Scientist: The target is a YbjN domain-containing protein from Gloeobacterales.

Target sequence: MTTHAGSVSSEELQLSTHREEVEAVIDSLAVEGSVRFTQLPESDQGLMWIFKYGTVRVFVVMSGETDDDTLTIWAPVLKLPVAPDKSTALFEQLLRSNWLETWEARFCLREDEVALHTMRTLDSIDPAEISRAITIVATLADEYDEVLIEQFGGGAP

Starting minibinder: MIIENVEAQFRKDDGSLVWVPVTVERDEDGPLYFVEVDDDDPDVDLTEDEAEDAAELVEDILR

Predicted starting complex, target first:
Amino acid sequence: MTTHAGSVSSEELQLSTHREEVEAVIDSLAVEGSVRFTQLPESDQGLMWIFKYGTVRVFVVMSGETDDDTLTIWAPVLKLPVAPDKSTALFEQLLRSNWLETWEARFCLREDEVALHTMRTLDSIDPAEISRAITIVATLADEYDEVLIEQFGGGAP
Amino acid sequence: MIIENVEAQFRKDDGSLVWVPVTVERDEDGPLYFVEVDDDDPDVDLTEDEAEDAAELVEDILR
């Protein structure tokens, strides 16, 4: 009866894997569902999830379950190119937003896309930090994607 | 031509969440040629309509 001493017992939290913690967050955010890839080309222990959140796709990659493995989360918000005369202003705004407006995440370039991104090792990570990382990428990406495209052009990813 | 084996987390008509094996065929980073729920898995208990919905979910997410 250890589970009735509050909302969630420490025994229950300590027994969950990081995979299960990630999936719990995705289950809460992905209203229509999600996809999961196992046995990634670069990691037999790795998992990748993809789900839609509002207008964006969110990617979550866990390279394994050890402390040295990583949790990487990103959501594309704008596809390049933008008009040449808007490119510098776009990148400056992304860098300035990274200072105080993106919390655990940051705007990055990946291939031809602007994406909201965060990555860390699993060392000492807890369920609240996992939940926060996925949620902040999803919600900020959904808030920013249409705003950036309206202001700077480019394509929807 | 790449054949990928993925799992979809799909909400059944009764509200329960299940992981469903799905086979996807496409060119690397290219268009989807084929998406099919793996009906041979004995742990998967989907109606034909649910299997179609799960395949459509995968197509939508991977598009």

Colleague: All structures and outcomes here come from comparing computer predictions, not from measurements.

Scientist: With the starting binder as the template, does Ala8Pro bind more tightly?

Colleague: No, predicted binding is weaker. Either residue only grazes the target's Ser34 and Val35, but binder Gln9 loses its hydrogen bond to target Asp27, and binder Val58 leaves target Val35. Proline may distort the binder's second strand, which pairs with a target strand.

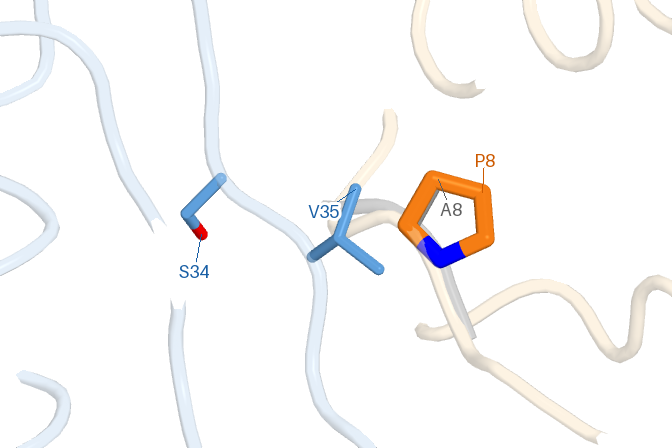
Ala8Pro beside target Ser34 and Val35, with the old side chain gray, the new one orange and target residues blue. Throughout, dashed lines are the polar contacts of just the one model drawn; the discussion ignores those that don't recur across predictions.

Scientist: Does Val6Asp bring about stronger binding?

Colleague: No, predicted binding weakens sharply, and no reliable pose emerges. Val6, on that same strand, rests against the target's Val35 and Phe37. Burying a charge against these hydrophobic side chains is probably costly.

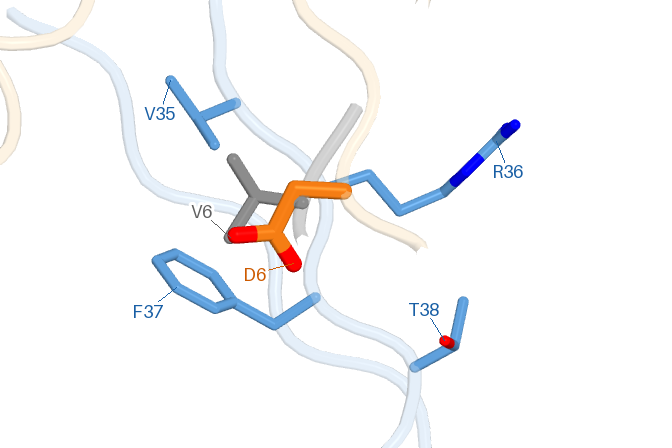
Val6Asp with target Val35, Arg36, Phe37 and Thr38.

Scientist: Does Glu7Leu make the association less stable?

Colleague: Yes, the modelled association is less stable. Leucine keeps the backbone hydrogen bonding to the target's Arg36 but cannot form glutamate's salt bridge with it, so the charge pair appears to matter.

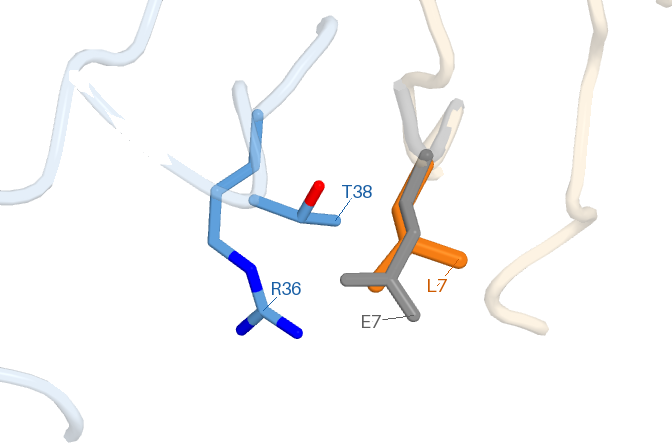
Glu7Leu with target Arg36 and Thr38.

Scientist: Pick the word for Glu7Lys/Leu62Ala: stronger or weaker?

Colleague: Much weaker in the prediction, with no dependable pose. Lysine would set a positive charge beside the target's Arg36, while alanine trims the helix residue that leans on target Phe37. Either could hurt, and their effects can't be separated.

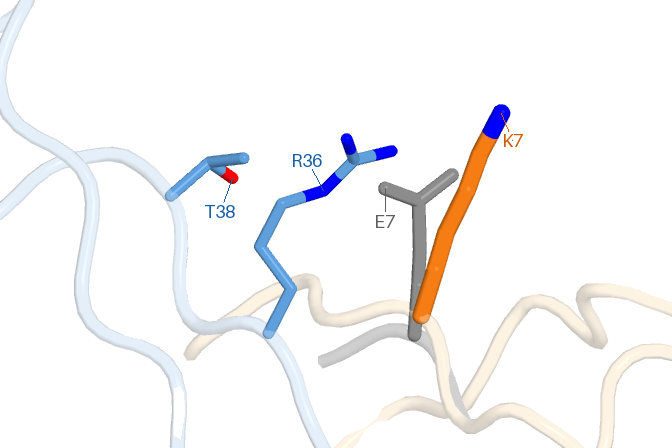
Glu7Lys with target Arg36 and Thr38.

Scientist: True or false: Val6Leu would boost affinity.

Colleague: True, predicted affinity goes up, and this becomes the template. Leucine meets the target's Val35 and Phe37 as valine did, perhaps filling the space better. In the binder's helix, Leu57 gains contact with target Glu32, while Val58 slips off target Val35.

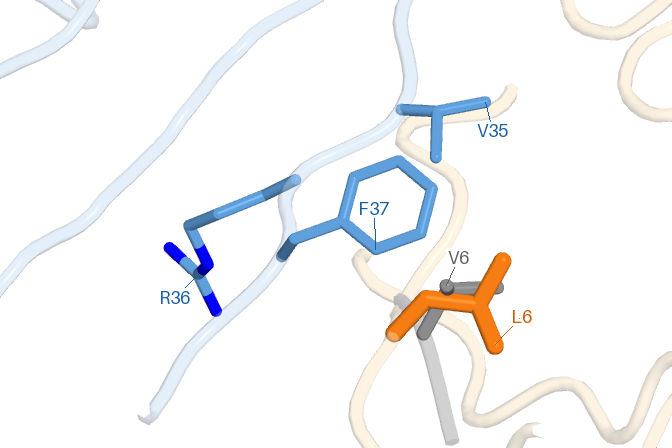
Val6Leu with target Val35, Arg36 and Phe37.

Scientist: Does Asn5Phe/Leu17His bind more tightly than the new template?

Colleague: No, computed binding is weaker. Asn5, in a loop, bonds to the backbone of target Thr38 through its own backbone and side chain; phenylalanine makes no lasting contact. On the third strand, histidine hydrogen-bonds to target Asp27, where leucine packed. Binder Leu57 also loses target Glu32. I suspect the lost Thr38 bonding, but neither mutation is isolated.

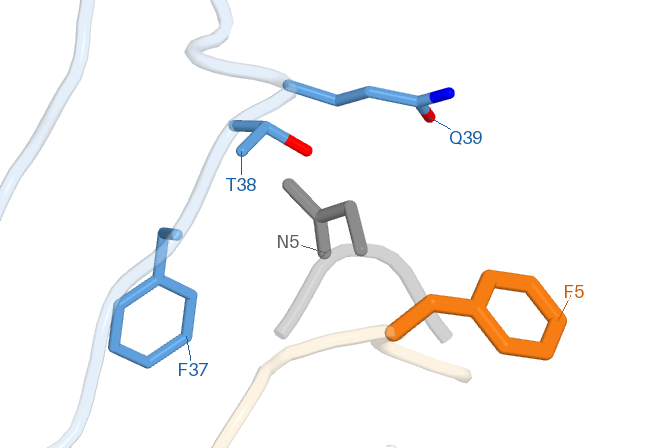
Asn5Phe with target Phe37, Thr38 and Gln39.

Scientist: Does Asn5Pro bring about stronger binding?

Colleague: No, binding is predicted to weaken. Proline retains backbone bonding to the target's Thr38 and touches its Gln39. Binder Ile3 also reaches target Pro41, and binder Arg11 bonds to the backbone of target Asp27 and Val31. These gains apparently don't replace asparagine's side-chain hydrogen bond.

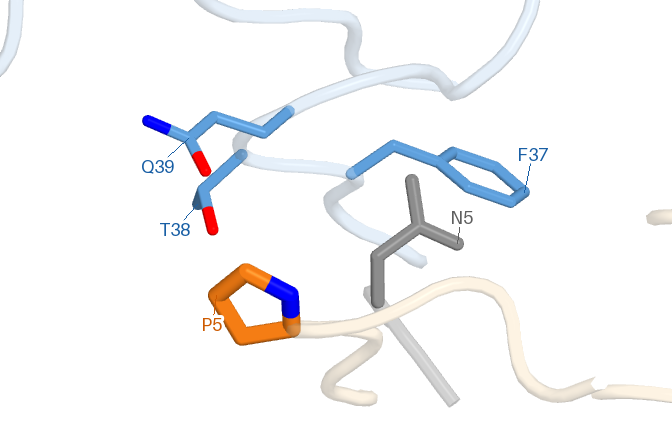
Asn5Pro with target Phe37, Thr38 and Gln39.

Scientist: Does Gln9Arg make the association less stable?

Colleague: No, the modelled association becomes more stable, so Arg9 joins the template. Glutamine's hydrogen bond to the target's Asp27 becomes a salt bridge, and arginine packs against target Ser34 while preserving the backbone pairing there. That plausibly outweighs binder Leu57 losing touch with target Glu32.

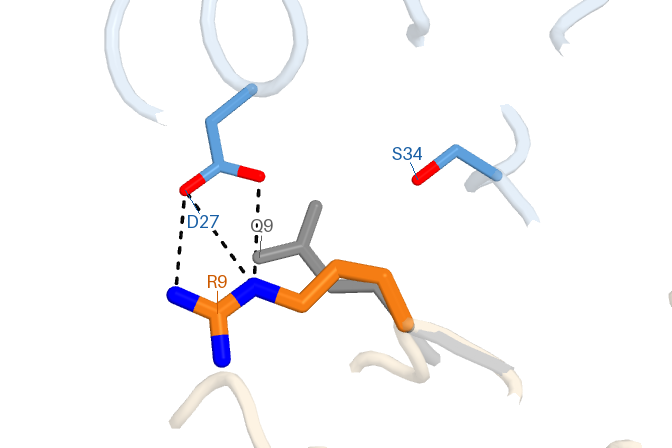
Gln9Arg with target Asp27 and Ser34.

Scientist: Stronger or weaker for Asp45Gly/Leu57Met?

Colleague: Neither; predicted binding is about equal, and the template stays. Binder loop position 45 has no persistent target contact with either residue. Methionine keeps leucine's contact with the target's Gly33 and adds Glu32, without evident benefit in this pairing.

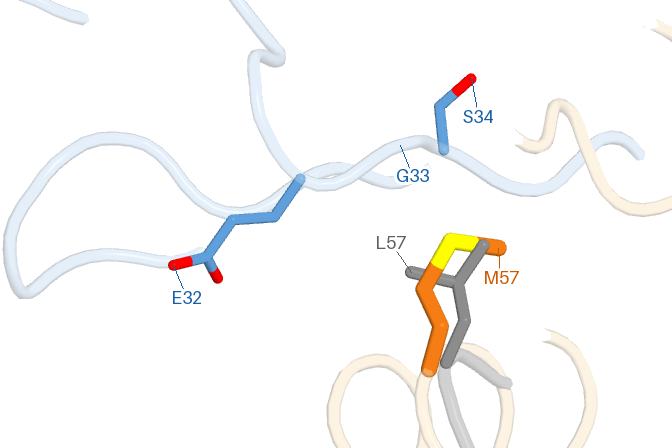
Leu57Met with target Glu32, Gly33 and Ser34.

Scientist: True or false: Asp60Asn would boost affinity.

Colleague: False; predicted affinity stays level. In the binder's helix, Asp60 forms a salt bridge with target Lys52 and a backbone hydrogen bond to target Arg57, but sits near the like-charged target Glu32. Asparagine only brushes Lys52 and Arg57. Lost attraction and relieved repulsion may cancel.

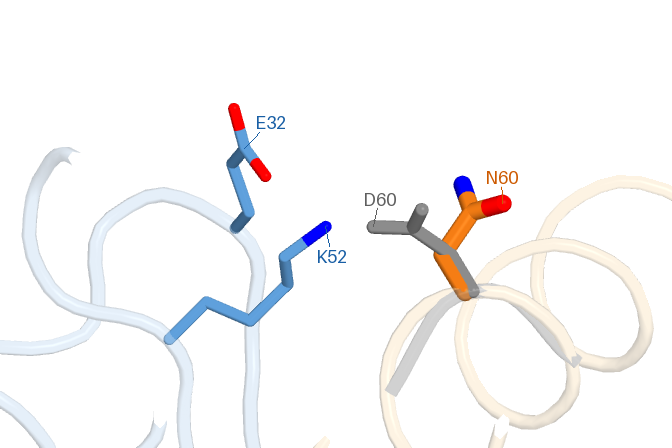
Asp60Asn with target Glu32 and Lys52.

Scientist: Does Asp14Ser bind more tightly?

Colleague: No, computed binding is essentially unchanged. Neither side chain at this binder loop position engages the target consistently, which probably explains the indifference.

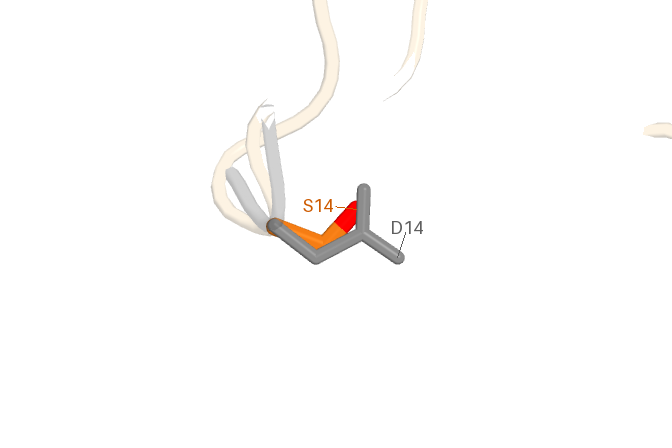
Asp14Ser, with no target residue close enough to draw.

Scientist: Does Asp40Ser/Leu57Met bring about stronger binding?

Colleague: Yes, stronger binding is predicted, and both mutations enter the template. Methionine again extends leucine's contact from the target's Gly33 to Glu32, while binder loop position 40 has no stable contact before or after. Leu57Met brought no gain alongside Asp45Gly, so the contacts don't explain the difference, and neither mutation can take sole credit.

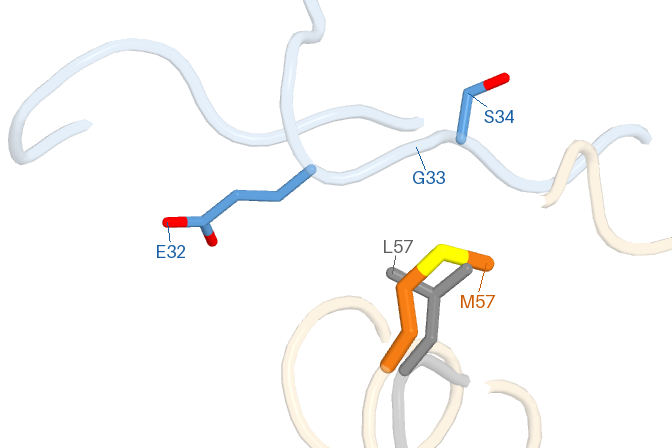
Leu57Met with target Glu32, Gly33 and Ser34.

Scientist: Does Val58Met make the association less stable?

Colleague: Yes, far less stable in the model. Methionine touches the target's Val35, as valine does in this template, but binder Leu6 loses Val35 and binder Asn5 loses its bonding to target Thr38. The longer helix side chain may crowd the binder's strand out of position.

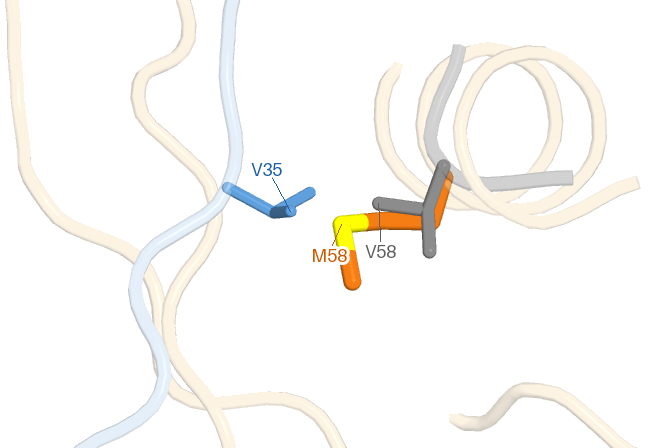
Val58Met with target Val35.

Scientist: Which word fits Leu17Lys, stronger or weaker?

Colleague: Neither; the prediction is about equal. Leucine packs against the target's Asp27, whereas lysine hydrogen-bonds to its backbone without forming a salt bridge. It looks like an even trade.

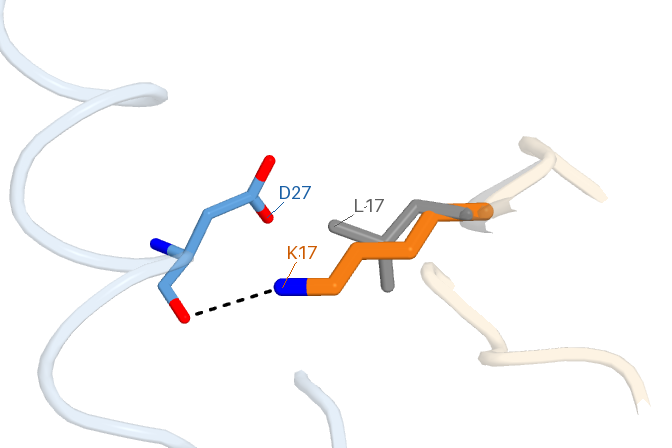
Leu17Lys with target Asp27.

Scientist: True or false: Asn5Pro/Asp60Asn would boost affinity.

Colleague: False; predicted affinity goes down. Proline packs against the target's Thr38 and keeps backbone bonding there, but the side-chain hydrogen bond disappears. Asn60 gives up the salt bridge and only skims target Lys52 and Arg57. The earlier single mutations point toward proline as the cause.

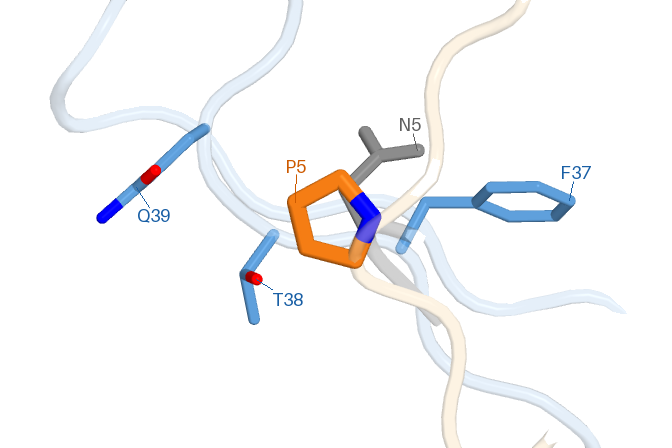
Asn5Pro with target Phe37, Thr38 and Gln39.

Scientist: Does Asn5Pro/Leu17Lys bind more tightly?

Colleague: No, modelled binding is weaker. Proline holds the target's Thr38 through backbone bonding alone, and lysine again swaps packing on target Asp27 for a bond to its backbone. Leu17Lys alone was neutral on this template, so losing Asn5 is the likely reason.

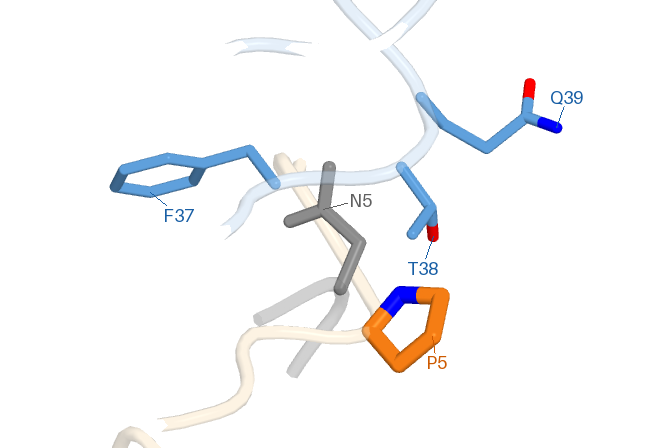
Asn5Pro with target Phe37, Thr38 and Gln39.

Scientist: Does Asp60Asn alone bring about stronger binding on the current template?

Colleague: No; predicted binding roughly matches the template's. This time asparagine keeps the backbone hydrogen bond to the target's Arg57. It again sheds both the attraction to target Lys52 and the repulsion from target Glu32, consistent with their offsetting each other.

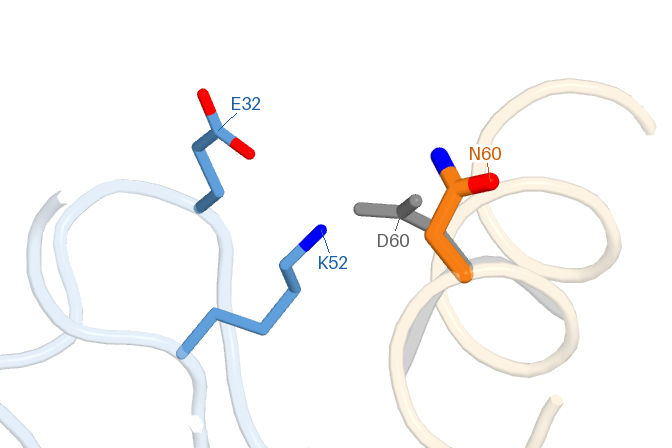
Asp60Asn with target Glu32 and Lys52.

Scientist: Which design comes out best overall?

Colleague: The one carrying Val6Leu/Gln9Arg/Asp40Ser/Leu57Met. It is predicted to bind far better than the starting binder, with a confidently modelled interface.

Final sequence: MIIENLEARFRKDDGSLVWVPVTVERDEDGPLYFVEVDDSDPDVDLTEDEAEDAAEMVEDILR

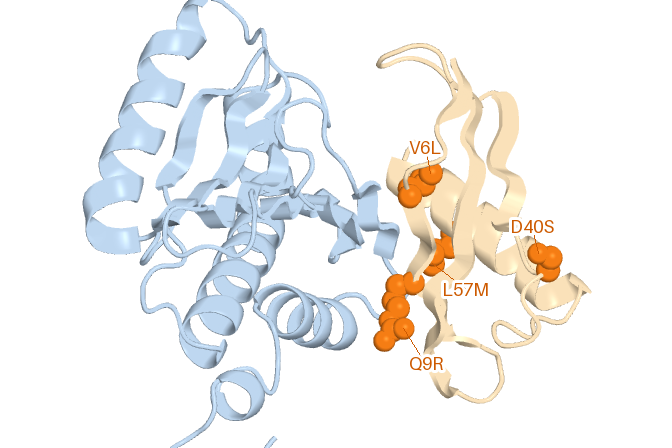
The final complex, with the target pale blue, the binder pale orange and side chains that differ from the start as orange spheres.

Scientist: So what does this target want from a binder?

Colleague: The predictions favor a strand paired with the target's Ser34 to Thr38 stretch. Along it, they favor asparagine at binder position 5 for target Thr38, leucine at 6 for Val35 and Phe37, glutamate at 7 for Arg36, and arginine at 9 for Asp27.

Beside that strand, the binder's helix supplies nonpolar packing: Met57 against target Glu32 and Gly33, a compact Val58 against Val35, Ile61 against Ser34, Val35 and Ile50, and Leu62 against Phe37. Binder Trp19 covers target Glu23 and Arg36, though neither it nor Ile61 is varied here. Binder positions 14, 17 and 60 tolerate serine, lysine and asparagine, respectively.

The predictions disfavor a negative charge at binder position 6, losing the acid at 7, proline at 5 or 8, and a longer side chain such as methionine at 58.